Q: The target is phosphoenolpyruvate--glycerone phosphotransferase: MKKSILLVSHSKEITDGLKVMIEQMANSDVVSIYSLGGTSDGELGSDPMKLIDAVNEAEDSDVYLVFADLGSAVMSSELAFDMLEENQQARYKLVDAPLVEGAFAAAITAGVTDDINQIITEAKNAGKKGWE

The starting nanobody, numbered sequentially along its chain, is: QVQLVETGGGLVQPGGSLRLSCTASGFTIDYYFMNWVRQAPGKGLEWLSSIYAGGDYKTYADSVKGRFTISRDNAKNTLYLQMNSLQPDDTAVYFCARDKPGTNFGLYDYWGQGTQVTVSS

Predicted structure:
Amino acid sequence: MKKSILLVSHSKEITDGLKVMIEQMANSDVVSIYSLGGTSDGELGSDPMKLIDAVNEAEDSDVYLVFADLGSAVMSSELAFDMLEENQQARYKLVDAPLVEGAFAAAITAGVTDDINQIITEAKNAGKKGWE
Amino acid sequence: QVQLVETGGGLVQPGGSLRLSCTASGFTIDYYFMNWVRQAPGKGLEWLSSIYAGGDYKTYADSVKGRFTISRDNAKNTLYLQMNSLQPDDTAVYFCARDKPGTNFGLYDYWGQGTQVTVSS
């Protein structure tokens, strides 16, 4: 089962750095990491077309797990969802977890299980643990 | 428009078996993550099992693992739950539920009306 992790932020540099970190520490043949921060020109902002393009590139993915850092990145992720085809929408999951901690935990977990609920649960738990 | 209809409930003795069916209309069942959920008398909802969109990957709650089997027949647009080794505490109303697209698991946008399963001597 193939899983795609979509990283969304106002900053291309944030999502590029996060992708590099994840891929060095949690490499898997069944997990693909997409850096989708910033506009198409690489400036601050977000572009729902980048998410649509990533979903279309990853047509063989059984699920798309979307992580966003701020409200407008979340709004772009929701707009992209509305523009997808029905069968793509059904596999598109906007995960209510922090971008860095959540996506990292999801990538590690997705490399060792096909249980998507477990992957999402571990991503959300990473946000709850903090450093308490 | 979108509708889910459960059938196959009934009265069964402890140790018995039942197969529940959930027929979907207004959408293609294979496109969605599909679920079985139950509600025992006076209790909250309990998730039991999921089957994944476009595939055969299946997950189960610990309480039913090894006794219940979820399956799907895409040609009939129908979801199944095979229930074996039934016990009195399996007595509940059983619902099929469609996973809500775009959100975390555990939210369902369409439900059936439910079918009663009663396990009693």

A: All the structures and binding effects discussed here are predicted by computation, not measured.

Q: The first trial is G102V. The binder's G102, in CDR3, forms backbone-to-backbone hydrogen bonds with the target's Y92 and L94. What does valine do?

A: It is predicted to weaken binding greatly, so the starting design remains the baseline. The variant cannot be placed reliably on the target. Glycine probably allows a close backbone approach that a branched side chain obstructs.

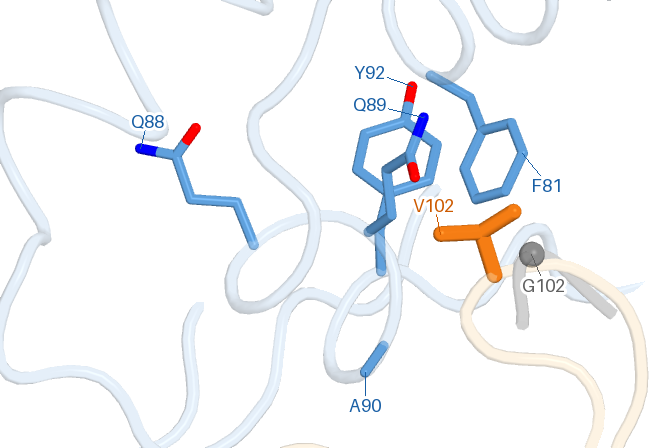
G102V is overlaid on the earlier design's pose near target F81, A90 and Y92, with the old residue gray, the new one orange and the target blue. Each close-up shows one of several predicted models, with close polar atoms joined by dashes; only those that persist from model to model count as bonds in the text.

Q: What about K100G, T103I and N104I? The backbones of K100 and T103 hydrogen-bond to target K93, while N104 bonds to the backbone of target D96 and rests against I120.

A: The modelled interface deteriorates sharply, leaving no dependable pose. Isoleucine cannot supply asparagine's side-chain hydrogen bond, and glycine may loosen the loop, but their effects cannot be separated.

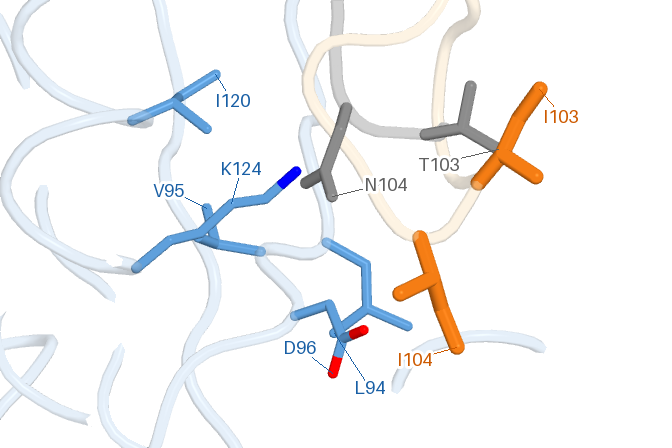
T103I and N104I are shown with target L94, D96, I120 and K124.

Q: Next come Y31L, Y52F and G102K. Y31 lies against target E86 and N87, Y52 touches target M1 and I116 and bonds to the I116 backbone, and G102 pairs with the target strand.

A: This variant is predicted to bind far more weakly, and its position is uncertain. Lysine may crowd the backbone pairing, and phenylalanine lacks tyrosine's hydrogen-bonding hydroxyl. Any of the three mutations could contribute.

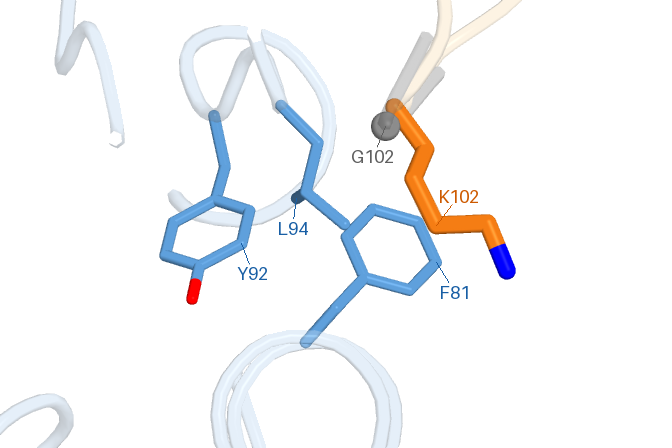
G102K appears beside target F81, Y92 and L94.

Q: How do Y31D, N104I and F105Y fare? On the target, Y31 meets E86 and N87, N104 meets D96 and I120, and F105 nestles against K93, I116 and N117.

A: Together they are predicted to be very harmful, with no trustworthy contacts to inspect. Aspartate might repel target E86, isoleucine removes a polar group, and the added hydroxyl at 105 may not fit.

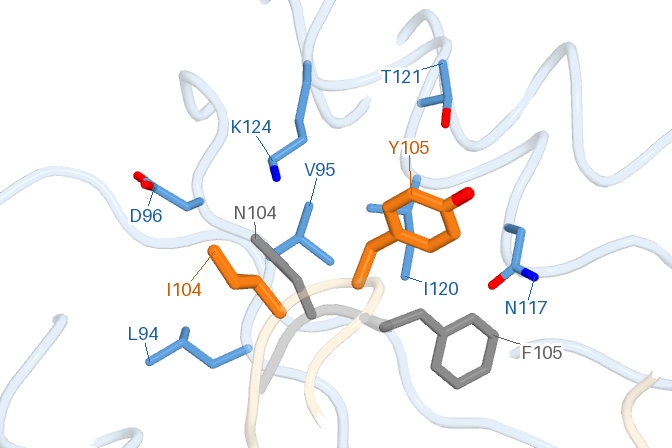
F105Y and N104I are drawn with target D96, N117, I120 and K124.

Q: And Y31L, T59N and G102V? T59 only grazes target D115, while Y31 contacts target E86 and N87, and G102 bonds to target Y92 and L94.

A: Predicted binding is much weaker, and no clear pose emerges. G102V was enough to do that alone, so this says little about the other two mutations.

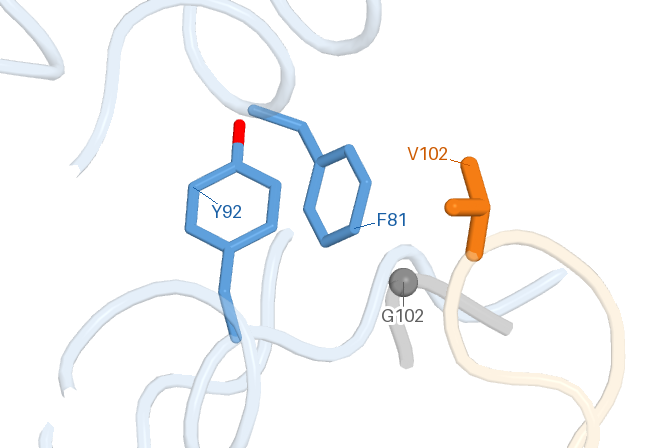
G102V is shown near target F81 and Y92.

Q: The next trial combines Y32A, P101Y and N104I. Y32 hydrogen-bonds to target E86 and leans on A90, P101 sits against target F81 and A90, and N104 reaches target D96 and I120.

A: The modelled interface deteriorates severely, and the binding arrangement is unresolved. Plausibly, alanine leaves a gap where a ring and hydrogen bond were, while replacing proline changes the loop's shape. No single mutation can be blamed.

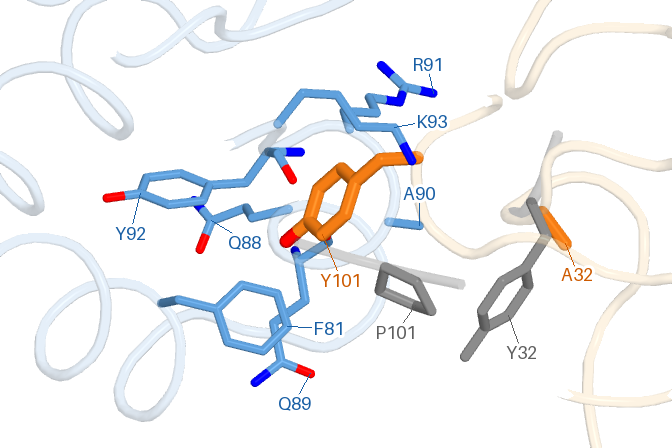
P101Y and Y32A are superimposed on the earlier design's pose, with target F81, Q89, A90 and R91.

Q: What happens with Y31R, G54K and N104D? Y31 touches target E86 and N87, G54 in CDR2 has no consistent partner, and N104 bonds to the target's D96 backbone beside I120.

A: The modelled interface improves, and all three mutations enter the baseline. K54 forms a salt bridge with target D62, hydrogen-bonds to the D60 backbone and lies along R91. D104 gives up the D96 bond but stays against I120 and forms a salt bridge with target K124. R31 only brushes target N87 and A90, and the binder's F33 gains contact with target I116. The new charge pairs are a likely explanation, though no mutation is tested alone.

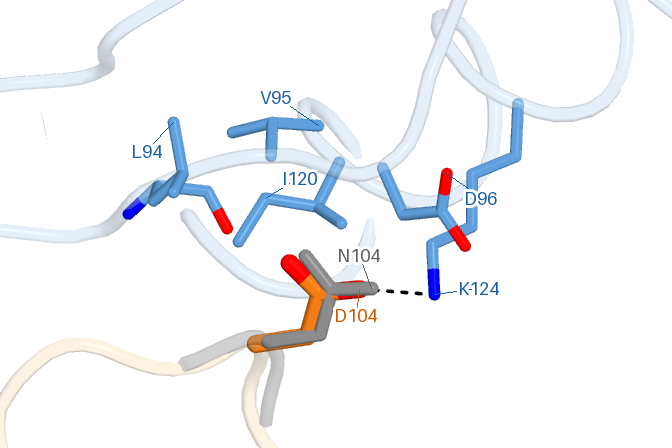
N104D is shown among target D96, I120 and K124.

Q: On that baseline, what does L107Y do? L107 is in CDR3 and makes no lasting contact with the target.

A: It is predicted to weaken binding and is dropped. Tyrosine finds no steady partner either. Elsewhere, the binder's F105 gains contact with target I120, while its F33 loses target I116. An indirect shift of the loop is possible, but the contacts do not clearly explain the result.

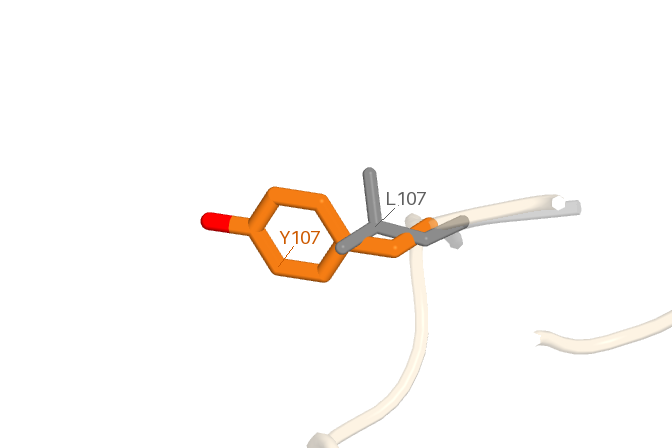
L107Y is shown with no target residue near enough to draw.

Q: Consider Y57L, K100R and D104I. Y57 rests on target D114 and D115, the K100 backbone bonds to target K93, and D104 touches target I120 and pairs with K124.

A: The combination is predicted to bind much more weakly, without a credible pose. Isoleucine cannot keep the salt bridge, and leucine offers less flat surface than tyrosine. Every variant with isoleucine at 104 has fared badly, though always alongside other mutations.

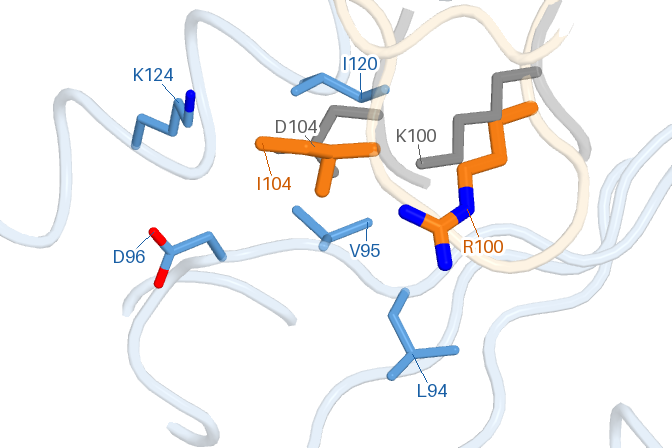
D104I and K100R appear with target L94, D96, I120 and K124.

Q: What about T103R alone? T103 hydrogen-bonds through its backbone to target K93.

A: It is predicted to be very harmful. R103 keeps the backbone bond and even adds a salt bridge with target E78, while the binder's F33 loses contact with target I116. These changes do not readily explain so large a decline, but they show that a new salt bridge is no guarantee of improvement.

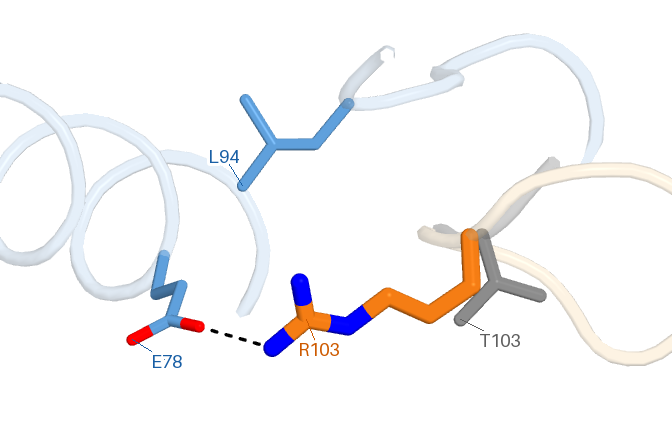
T103R is drawn with target E78 and L94.

Q: Next are Y32S, P101Y and T103G. On the target, Y32 engages E86 and A90, P101 touches F81 and A90, and the T103 backbone bonds to K93.

A: The modelled interface deteriorates greatly, and the binder has no settled placement. Serine is probably too short to stand in for tyrosine. Removing proline while adding glycine could also make CDR3 too flexible to present its backbone to the target.

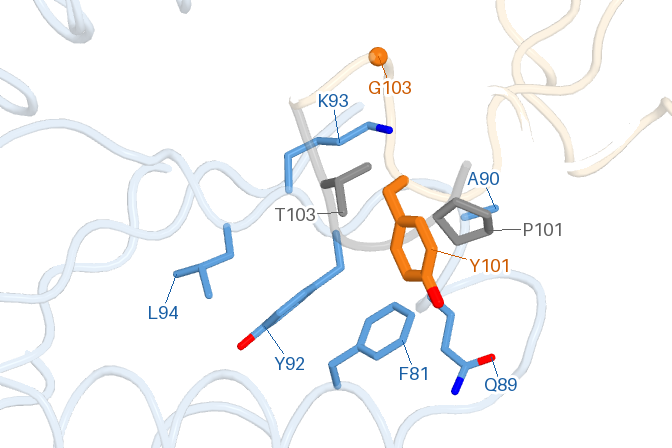
P101Y and T103G are laid over the earlier design's pose beside target F81, A90, K93 and L94.

Q: The binder's D99 forms a salt bridge with target K93. How does D99Q fare?

A: This single mutation is predicted to weaken binding drastically, leaving no reliable pose. Glutamine can hydrogen-bond but is longer and uncharged, which suggests that K93 needs a short, negatively charged partner here.

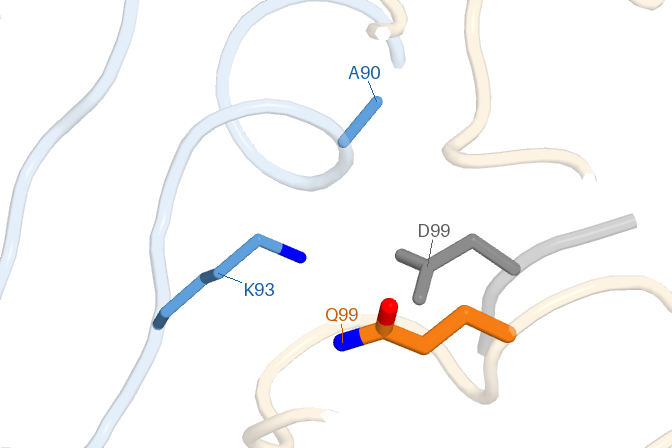
D99Q is shown with target A90 and K93.

Q: And Y52F by itself? In this baseline, Y52 lies against target M1 and I116 and hydrogen-bonds to the backbones of D114 and I116.

A: The variant is predicted to bind far more weakly, and its contacts cannot be assigned with confidence. Phenylalanine keeps the ring and lacks only the hydroxyl, so that group's bonding to the target backbone is probably an important anchor.

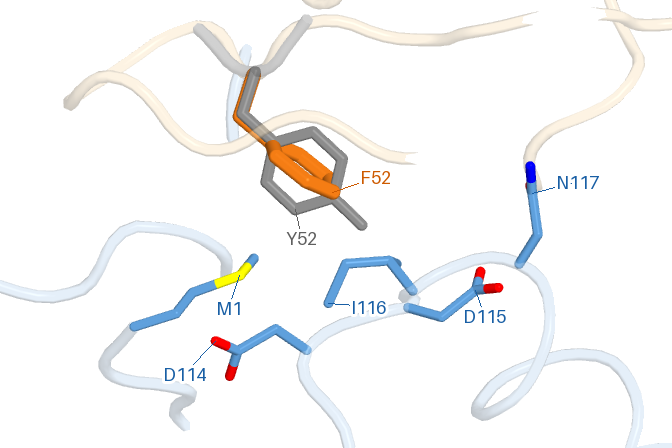
Y52F appears with target M1, D114, D115 and I116.

Q: What follows from R31G, Y52L and P101L? R31 lightly touches target N87 and A90, Y52 engages target M1, D114 and I116, and P101 meets target F81 and A90.

A: They are predicted to be highly harmful, with no convincing pose. Leucine at 52 lacks the hydroxyl that just appeared so important, which may be explanation enough. The other mutations could add to the loss.

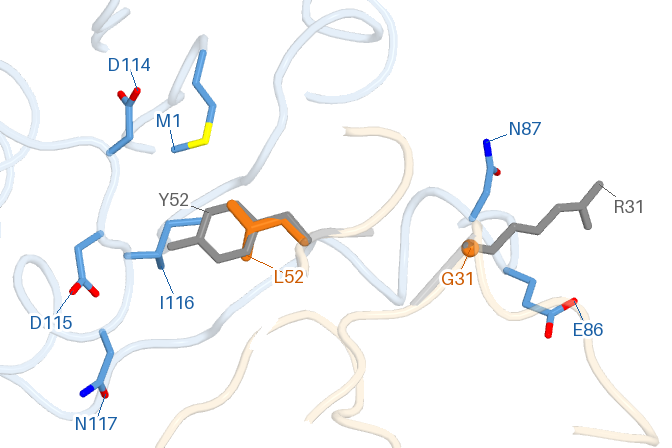
Y52L and R31G are overlaid on the earlier design's pose with target M1, E86, N87 and I116.

Q: How about K54G, K100D and T103G? K54 contacts target D60, D62 and R91, and the backbones of K100 and T103 bond to target K93.

A: The modelled interface deteriorates steeply, and the docking is uncertain. Glycine at 54 gives up the lysine's contacts, but the starting design had a defined pose with glycine there. That suggests the CDR3 mutations contribute.

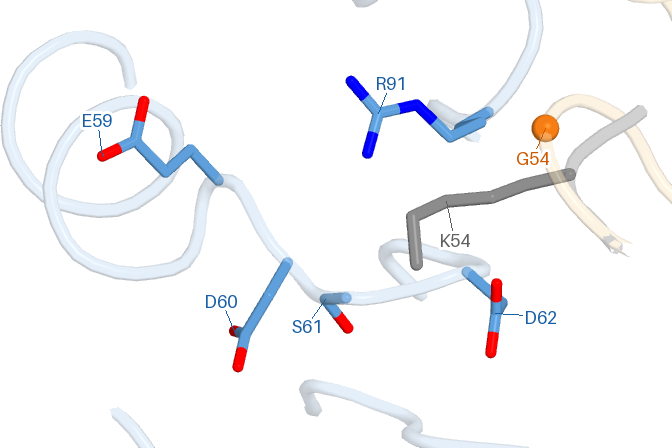
K54G is drawn near target D60, D62 and R91.

Q: G55, in CDR2, has no regular contact with the target. What does G55S do?

A: It is predicted to strengthen binding and joins the baseline. S55 settles against target M1, while the binder's Y52 loses its bond to the D114 backbone but keeps the one to I116. The small side chain probably adds useful contact without crowding, and it may also stiffen the loop.

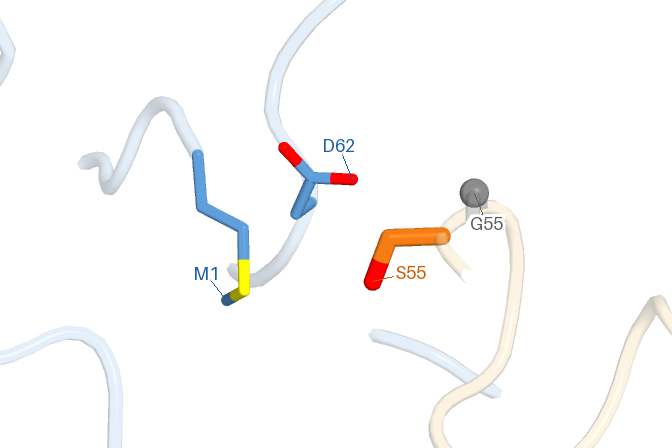
G55S is shown beside target M1 and D62.

Q: What about Y32G, Y52F and G102E? Y32 bonds to target E86, Y52 to the target's I116 backbone, and G102 to the backbones of target Y92 and L94.

A: This variant is predicted to bind much more weakly and has no well-defined pose, so the baseline stands. Y52F was already damaging alone. Removing the ring at 32 and putting a side chain at 102 may compound that.

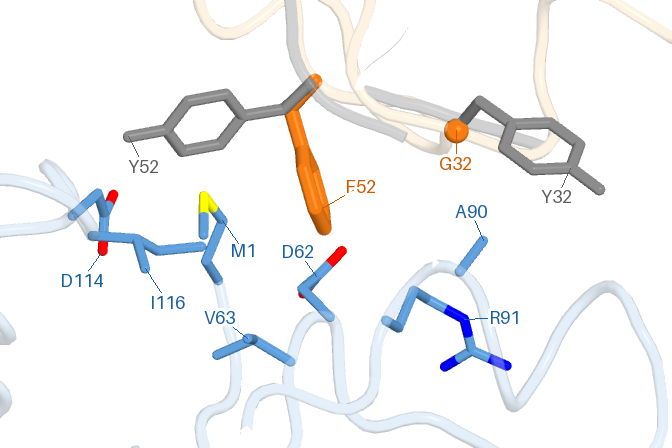
Y52F and Y32G are superimposed on the earlier design's pose with target M1, A90, R91 and I116.

Q: Which design is best overall?

A: The one carrying Y31R, G54K, G55S and N104D. Its interface is modelled with confidence, and it is predicted to bind far more tightly than the starting nanobody. Its sequence is: QVQLVETGGGLVQPGGSLRLSCTASGFTIDRYFMNWVRQAPGKGLEWLSSIYAKSDYKTYADSVKGRFTISRDNAKNTLYLQMNSLQPDDTAVYFCARDKPGTDFGLYDYWGQGTQVTVSS

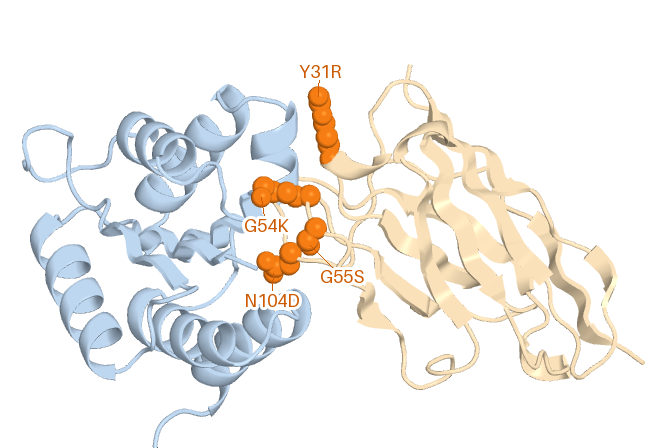
The whole final complex shows the target in pale blue and the binder in pale orange, with side chains that differ from the start as orange spheres.

Q: What does this target want from a binder?

A: The predictions favor a CDR3 whose backbone lies along the target strand from Y92 to L94, with glycine at binder position 102 and aspartate at 99 to pair with target K93. In CDR2 they favor tyrosine at 52, its hydroxyl bonded to the target's I116 backbone. Single mutations support all three preferences. The binder's Y32, F33, Y57, P101 and F105 surround this core with ring contacts, though their individual importance is untested.

At the edges, the predictions favor a small serine at 55 against target M1, along with complementary charges: lysine at 54 near target D60 and D62, and aspartate at 104 facing target K124. Those charges arrived together with R31, so the credit is shared. In the final model, K54 still touches D62, but without a clear salt bridge.

They argue against a bulky residue at 102, neutralizing 99, removing the hydroxyl at 52, arginine at 103 and tyrosine at 107. Shrinking Y32, replacing P101 and placing isoleucine at 104 also look unfavorable, although that evidence comes only from combined mutations.